# A nanobody against acyl-coenzyme A thioesterase 13

The target is the HotDog-fold thioesterase domain of acyl-coenzyme A thioesterase 13 from the plant subfamily Asteroideae.

Target sequence: MTTTVVSKELLPETAANVTRFITHCGGGPEVSEKYEGEGFSSDLIRSVLKVQHIHRGRVTCILTVKPYVCNAYNTFHGGAVGSIAEMVAIACARTVVKTDKELFLGELSISYLAAAVSQAEVIVDASIVRSGRNLTVVAIEFKLKDSERLNYLCRATFYNMPVASL

Starting nanobody (VHH): EVQLVESGGGLVQPGGSLTLSCAASGFTLSDYHAAWYRQAPGKKRELVAGINIGDYKDYADSVKGRFTISRDNAKNSVYLQMNSLRAEDTAVYYCAAGELFDYDDEDEADYWGQGTLVTVSS

Structure prediction before any mutation:
Amino acid sequence: MTTTVVSKELLPETAANVTRFITHCGGGPEVSEKYEGEGFSSDLIRSVLKVQHIHRGRVTCILTVKPYVCNAYNTFHGGAVGSIAEMVAIACARTVVKTDKELFLGELSISYLAAAVSQAEVIVDASIVRSGRNLTVVAIEFKLKDSERLNYLCRATFYNMPVASL
Amino acid sequence: EVQLVESGGGLVQPGGSLTLSCAASGFTLSDYHAAWYRQAPGKKRELVAGINIGDYKDYADSVKGRFTISRDNAKNSVYLQMNSLRAEDTAVYYCAAGELFDYDDEDEADYWGQGTLVTVSS
């Protein structure tokens, strides 16, 4: 049984919001005003990710590389790496950046170091690197669960945009 | 009253060690990003090390492998362990903290200490 571990320093509603975001891929009322954006890619991502740990400034998830997220070579699809990295990075940023700011992805860099094969279990580990008033930088590592081999190394930069209050 | 207070500075010989402390009062430092800066005479203040709310640590290249930043939430404090000290480490060291704080923009710090002098000299 996989149970999400939440640090005691984290407010229960923050932990619930992060869990809901990952589980529903942006479908929750607190984290998304863009409900119409839910689609096939959101459902796919929900089927392969489970939240493992939630701490202030760090979120880990377990990714199961199911056939539906693989390319024709039966390895984890490179585009899916980007989608999952962005999602987990947003979840990580939300443990620090409050909902009065919107997170706009300005840059995502990905180093494809080794391909994860079908059925691999991968730890997706996101950590806040910098969290300023205007900019949030998150590092994301994809490591095989059993060997800790680093398969993908990512960095996401978000611009922190004020929510309009007219 | 909200304060950050540095301590532990002093005179030390090259190759020596010092531990700087930064104690917070009036707020819970574990809810803040924190960093150490230093300013040598006639030079601009520079980042030495940062520890964010998630305990991610960042170091200036000039101190990597010699300095270690750490946090003790029970003492509401941040520390800088300085080993293998060199003459170029001579400076006033400042502690800073902010709820959202990009260390490259010092204006984002919410609080600053008054500084503690470290002199590395034979």

The site centers on the target's strand from S127 to S131 and the loop that follows through G132 and R133, with R56 and V96 nearby. Both chains are numbered sequentially, not by an antibody scheme. All structures and binding outcomes here are computed, and none is measured. Substitutions are always in the binder, and the residues they contact belong to the target.

## Trial 1

The first variant is D31->Y + I53->V + Y103->W. In the starting binder, D31 of CDR1 forms a salt bridge with R56, I53 of CDR2 rests against R56 and V96, and Y103 of CDR3 lies against R130.

The combination is expected to weaken the complex greatly. No reliable bound arrangement emerges, so contacts cannot explain the loss. The starting design remains the current lead.

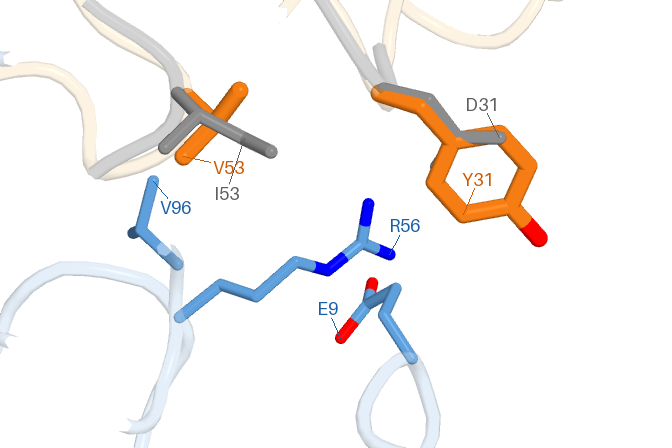
D31->Y and I53->V are overlaid on the lead's pose near target E9, R56 and V96, with old side chains gray, new ones orange and target residues blue. Dashes in these pictures mark polar contacts in a single prediction; the discussion ignores those that don't recur across predictions.

## Trial 2

In I53->L + L100->W + D107->E, the isoleucine beside R56 and V96 changes shape. In CDR3, L100 lies along S131, G132 and R133, while D107 only grazes R133.

With these in place, modelled engagement is far worse than the current lead's. Tryptophan may be too bulky at position 100, but the variant's placement is too uncertain to tell.

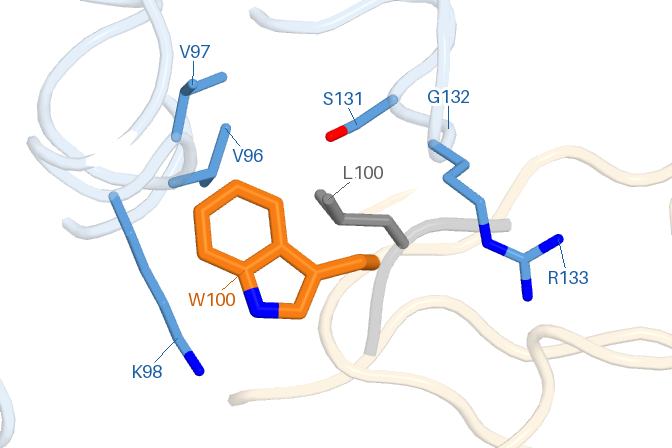
L100->W is shown with target V96, V97, S131, G132 and R133.

## Trial 3

I53->Y + G54->Y + Y103->E puts two rings into CDR2, where I53 meets R56 and V96 and G54 brushes R56 and G57. It also replaces the ring lying on R130 with an acid.

In silico, affinity declines sharply, and the lead stands. No dependable pose is found, though crowding in CDR2 is a plausible cause.

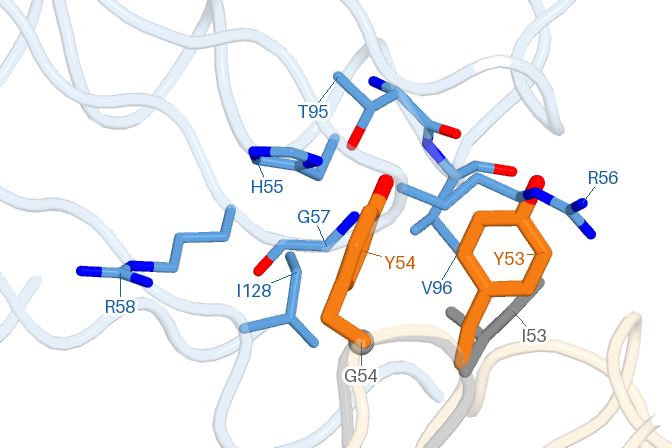
G54->Y and I53->Y are overlaid on the lead's pose near target R56, G57, V96 and I128.

## Trial 4

Next comes H33->N + N52->S + Y103->W. Binder H33 has only glancing contact with V96 and S131, N52 hydrogen-bonds to the backbone of I128, and Y103 lies against R130.

The variant is predicted to rank far above the current lead, and it replaces it. N33 hydrogen-bonds to both the backbone and side chain of S131. S52 keeps the I128 bond and fits against I128 and V129, while W103 stays on R130. Elsewhere, a backbone hydrogen bond to R56 passes from binder S30 to D31, Y56 reaches A139, and E108 loses its own backbone's bond to R133. Smaller polar side chains may let the binder settle closer to the strand, although no single substitution can be credited.

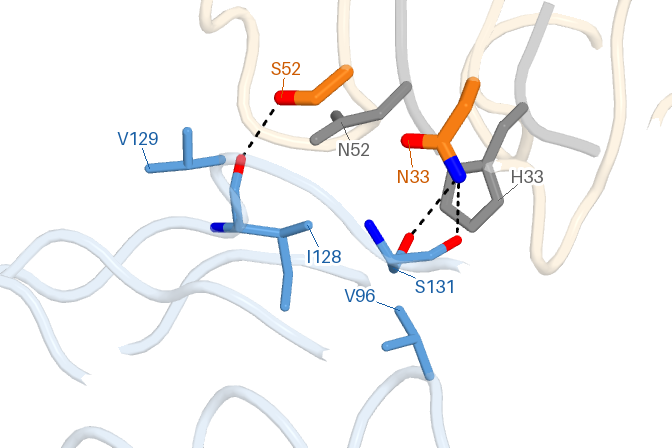
N52->S and H33->N are shown with target V96, I128, V129 and S131.

## Trial 5

D31->Y + A34->V + I53->V alters two residues that now lean on R56, along with A34, which has no lasting target contact.

This variant is predicted to be a far weaker binder and is set aside. Without a trustworthy pose, a disturbance around R56 cannot be told from an effect of valine 34 within the nanobody.

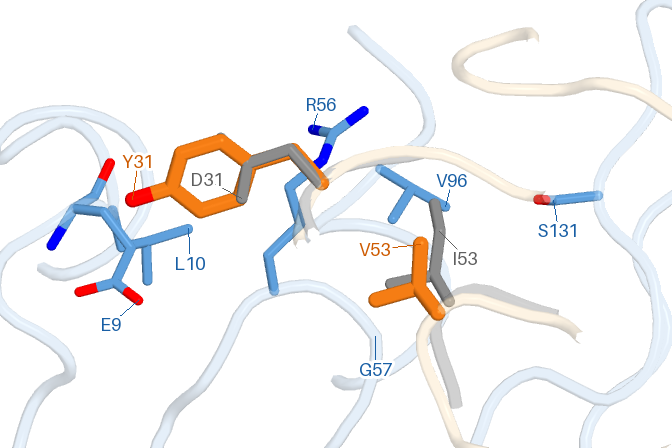
I53->V and D31->Y are overlaid on the lead's pose near target E9, R56, G57 and V96.

## Trial 6

S52->T + Y56->F + F101->L changes residues facing the strand. Binder S52 bonds to the I128 backbone, Y56 covers S127, V129 and A139, and F101 shares a main-chain hydrogen bond with S131.

Computed binding strength shrinks greatly, so the lead is kept. The variant has no well-defined placement, but threonine's extra methyl group might fit poorly against the strand.

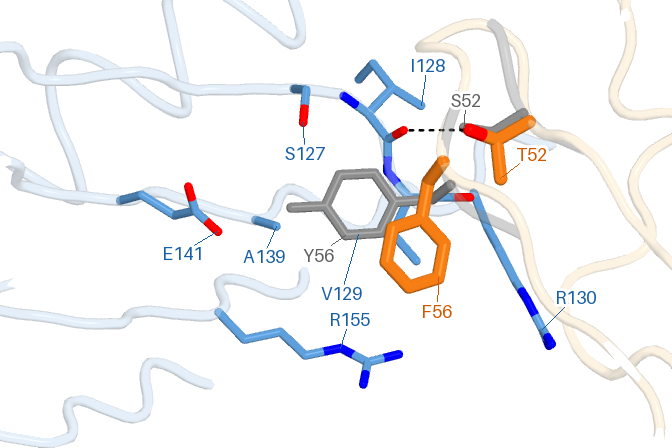
Y56->F and S52->T are shown with target S127, I128, V129 and A139.

## Trial 7

S52->T + F101->Y + D104->G again alters the residues bonded to I128 and S131, and removes the acid through which D104 pairs with R130.

These substitutions are expected to weaken the complex severely and are dropped. No convincing pose results. S52->T is common to this loss and the last, which casts suspicion on it, though deleting a salt bridge could also matter.

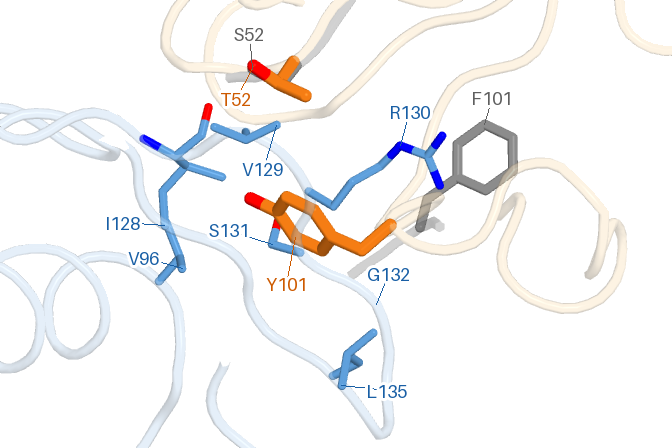
F101->Y and S52->T are overlaid on the lead's pose near target I128, V129, R130 and S131.

## Trial 8

The substitutions are S30->H + G54->I + W103->E. Binder S30 has no stable partner, G54 skims G57, S127 and I128, and W103 rests on R130.

With them in place, predicted engagement is far worse, and the lead is unchanged. The bound geometry is unresolved. As in trial 3, bulk at 54 arrives together with glutamate at 103, and either could be responsible.

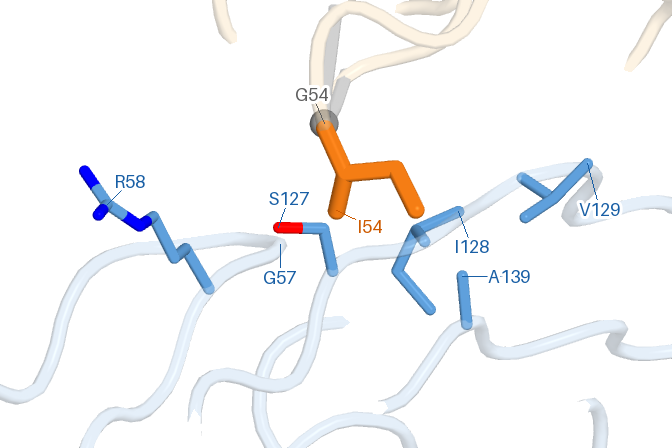
G54->I is overlaid on the lead's pose near target G57, S127, I128 and V129.

## Trial 9

N33->H + Y56->F + D58->N involves N33, bonded to S131; Y56, lying over S127, V129 and A139; and D58, salt-bridged to R130.

In silico, affinity declines relative to the current lead, which is retained. H33 preserves the bonds to S131 and touches R130, and F56 keeps its packing and adds I128. CDR2 gains hydrogen bonds to the strand's backbone, but N58 lets go of the target and L100 slips off R133. The missing salt bridge is a likely cost, since a neutral amide cannot balance arginine's charge.

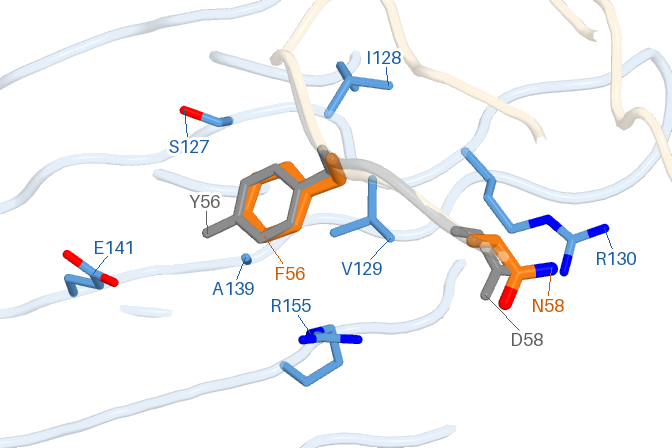
Y56->F and D58->N are shown with target S127, V129, R130 and A139.

## Trial 10

I53->M + D58->N + L100->G changes the isoleucine against R56, the same acid paired with R130, and the leucine spanning S131 to R133.

The variant is predicted to rank below the current lead and is not kept. M53 reaches R56, G57, V96 and I128, while binder E99 gains packing against R56 and D102 a main-chain bond with S131. However, N58 again disengages, and G100 scarcely reaches the loop. Both D58->N variants lose despite added contacts, which suggests that this charge matters.

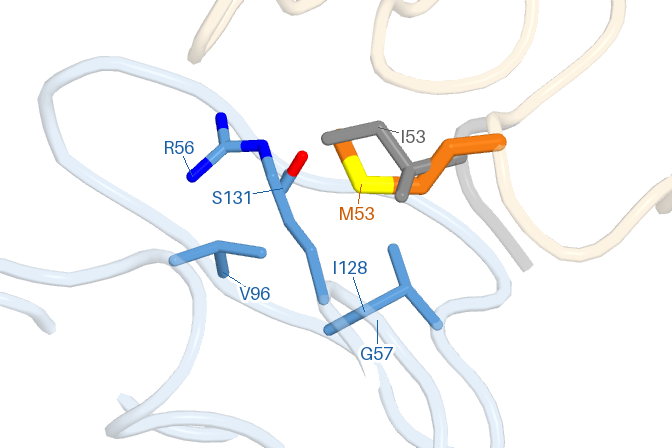
I53->M is shown with target R56, G57, V96 and I128.

## Trial 11

D31->Y + I53->V + G54->A revisits the two residues leaning on R56 and adds a methyl group where G54 skims G57, S127 and I128.

This variant is predicted to be a stronger binder and becomes the current lead. Y31 retains the packing and backbone bond to R56 and extends to E9. V53 touches R56 and I128, A54 nestles against S127 and I128, and the E108 backbone regains its bond to R133. Compact hydrophobic groups seem to suit the space beside the strand. Trial 5 differs only at positions 34 and 54, so A54 helps, V34 harms, or both.

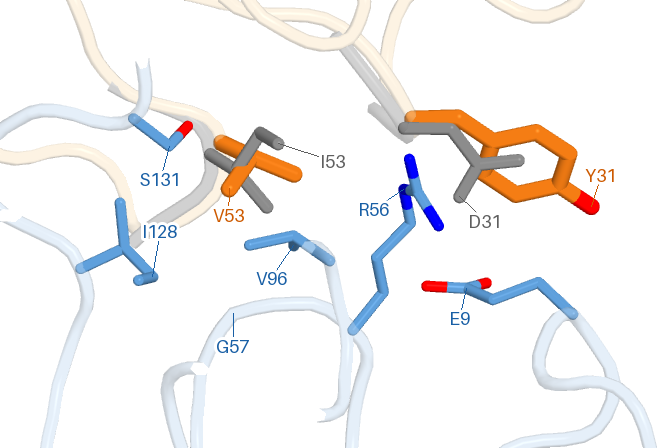
I53->V and D31->Y are shown with target E9, R56, V96 and I128.

## Trial 12

Y31->H + L100->R + D104->A replaces the ring against E9 and R56, the leucine along S131 to R133, and an acid paired with R130.

Predicted binding strength shrinks steeply, and the lead holds. No reliable pose is available, but adding a positive charge while removing a negative one probably suits this arginine-rich site poorly.

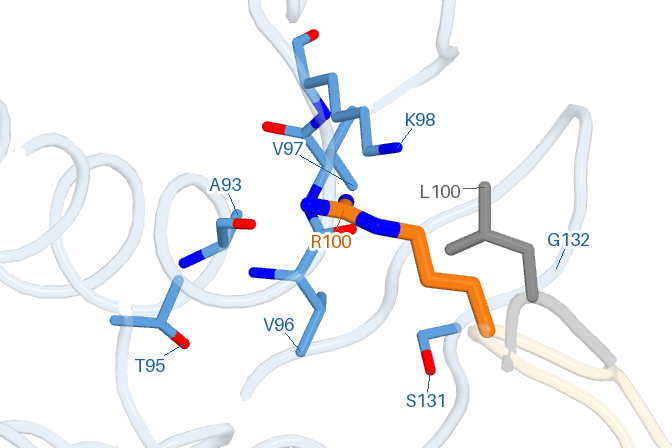
L100->R is overlaid on the lead's pose near target V96, K98, S131 and G132.

## Trial 13

D102->S + W103->Y + E108->M lies wholly in CDR3. D102 forms a salt bridge with R130, W103 rests on that arginine, and E108 sits against G132 and R133, hydrogen-bonding to the latter.

The set is expected to weaken the complex greatly and is discarded. Its placement is uncertain, but the loss of two acids facing arginines is a reasonable explanation.

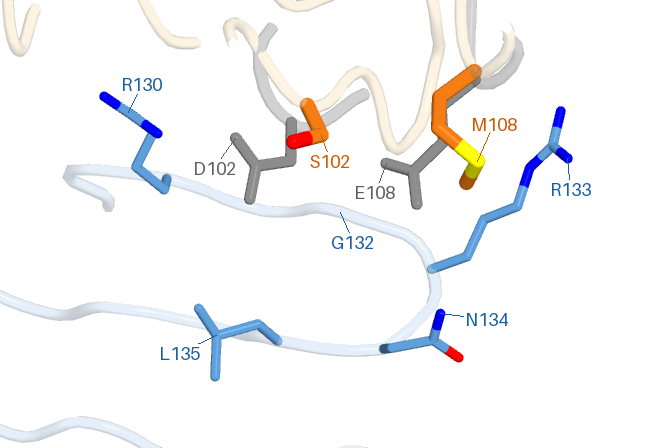
E108->M and D102->S are overlaid on the lead's pose near target R130, G132 and R133.

## Trial 14

Y31->L + N33->D + Y56->F spans CDR1 and CDR2. Y31 contacts E9 and R56, N33 bonds to S131, and Y56 covers S127, V129 and A139.

With these changes, modelled engagement is far worse, and the lead stays. No clear pose emerges. Aspartate lacks asparagine's side-chain hydrogen-bond donor, which may matter at S131, though the other substitutions could contribute.

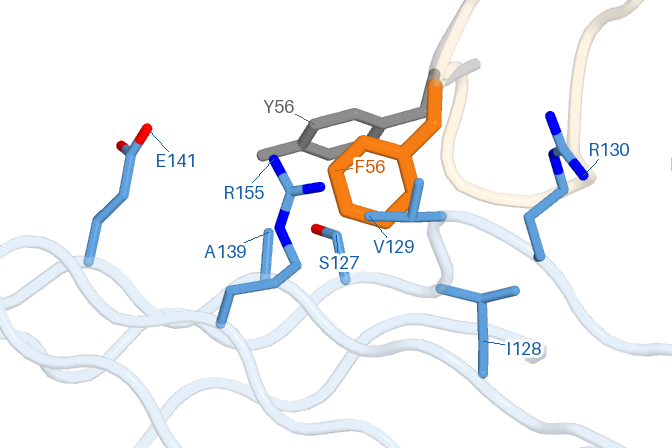
Y56->F is overlaid on the lead's pose near target S127, V129, A139 and E141.

## Trial 15

Y31->T + N33->H + V53->I shortens the side chain against E9 and R56. It also restores the starting residues where N33 bonds to S131 and V53 touches R56 and I128.

In silico, affinity falls far below the current lead's, and the variant is dropped. T31 holds R56 but not E9, while H33 touches R130 and bonds only to the side chain of S131. I53 meets R56 and G57, and binder positions 52 to 54 all lose their packing against I128. Binder E99 trades its salt bridge with R56 for a backbone hydrogen bond. A looser fit along the strand probably contributes to the decline.

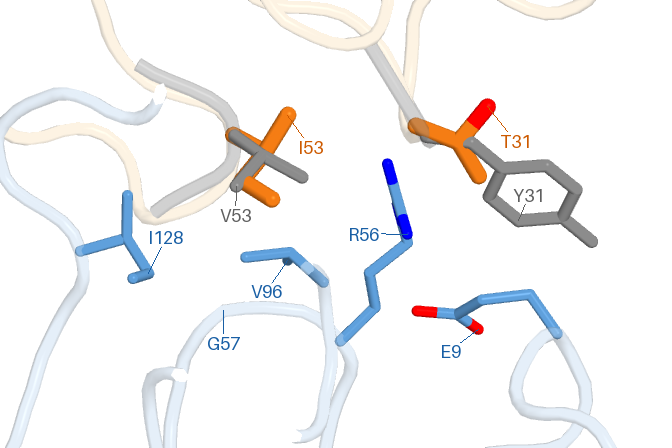
V53->I and Y31->T are shown with target E9, R56, G57 and I128.

## Trial 16

Y56->W + L100->F + D107->Y enlarges three side chains. Y56 lies over S127, V129 and A139, L100 follows S131 to R133, and the D107 backbone bonds to R133.

The variant is predicted to rank far below the current lead and is not adopted. The larger rings may overfill the interface, but there is no dependable pose to confirm this.

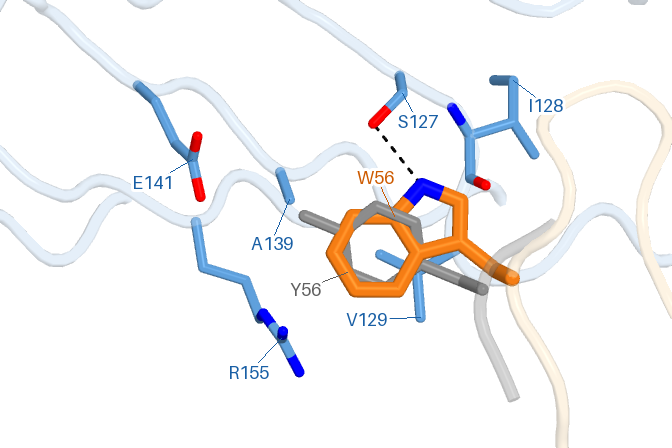
Y56->W is shown with target S127, V129, A139, E141 and R155.

## The resulting design

The best design is that of trial 11, carrying D31->Y + H33->N + N52->S + I53->V + G54->A + Y103->W. It is predicted to bind far better than the start, with moderate confidence in its interface. It contains all three substitutions of trial 1, so a losing combination does not rule out its members in another setting.

Final sequence: EVQLVESGGGLVQPGGSLTLSCAASGFTLSYYNAAWYRQAPGKKRELVAGISVADYKDYADSVKGRFTISRDNAKNSVYLQMNSLRAEDTAVYYCAAGELFDWDDEDEADYWGQGTLVTVSS

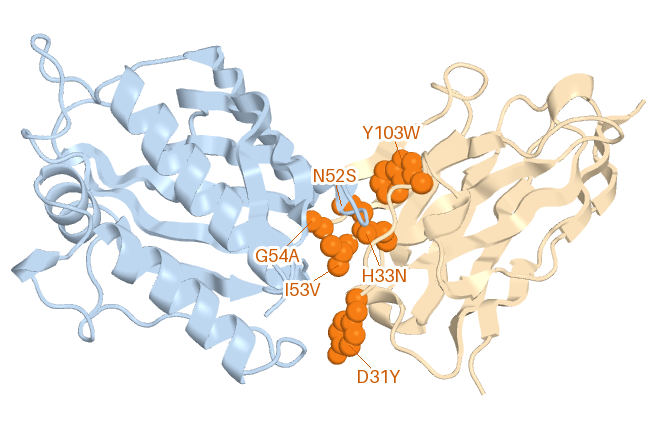
The final complex is shown with the target pale blue, the binder pale orange and side chains that differ from the start as orange spheres.

## What the target wants

The predictions favor a close fit along the target's strand from S127 to S131. Small polar side chains, binder N33 and S52, supply hydrogen bonds, as does the main chain of F101. Compact V53 and A54 pack beside them, with Y56 over the strand and L100 along the following loop.

They also favor acids and aromatic rings around the target's arginines. R130 takes binder D58, D102, D104 and W103; R56 takes E99 and Y31; and R133 takes E108 and the backbone of D107.

The predictions disfavor variants that remove the acids at 58, 102, 104 or 108, replace L100 or Y56, put threonine at 52, or pair a bulky residue at 54 with glutamate at 103. Because every trial changes several residues, these cautions apply more firmly to the combinations than to any one substitution.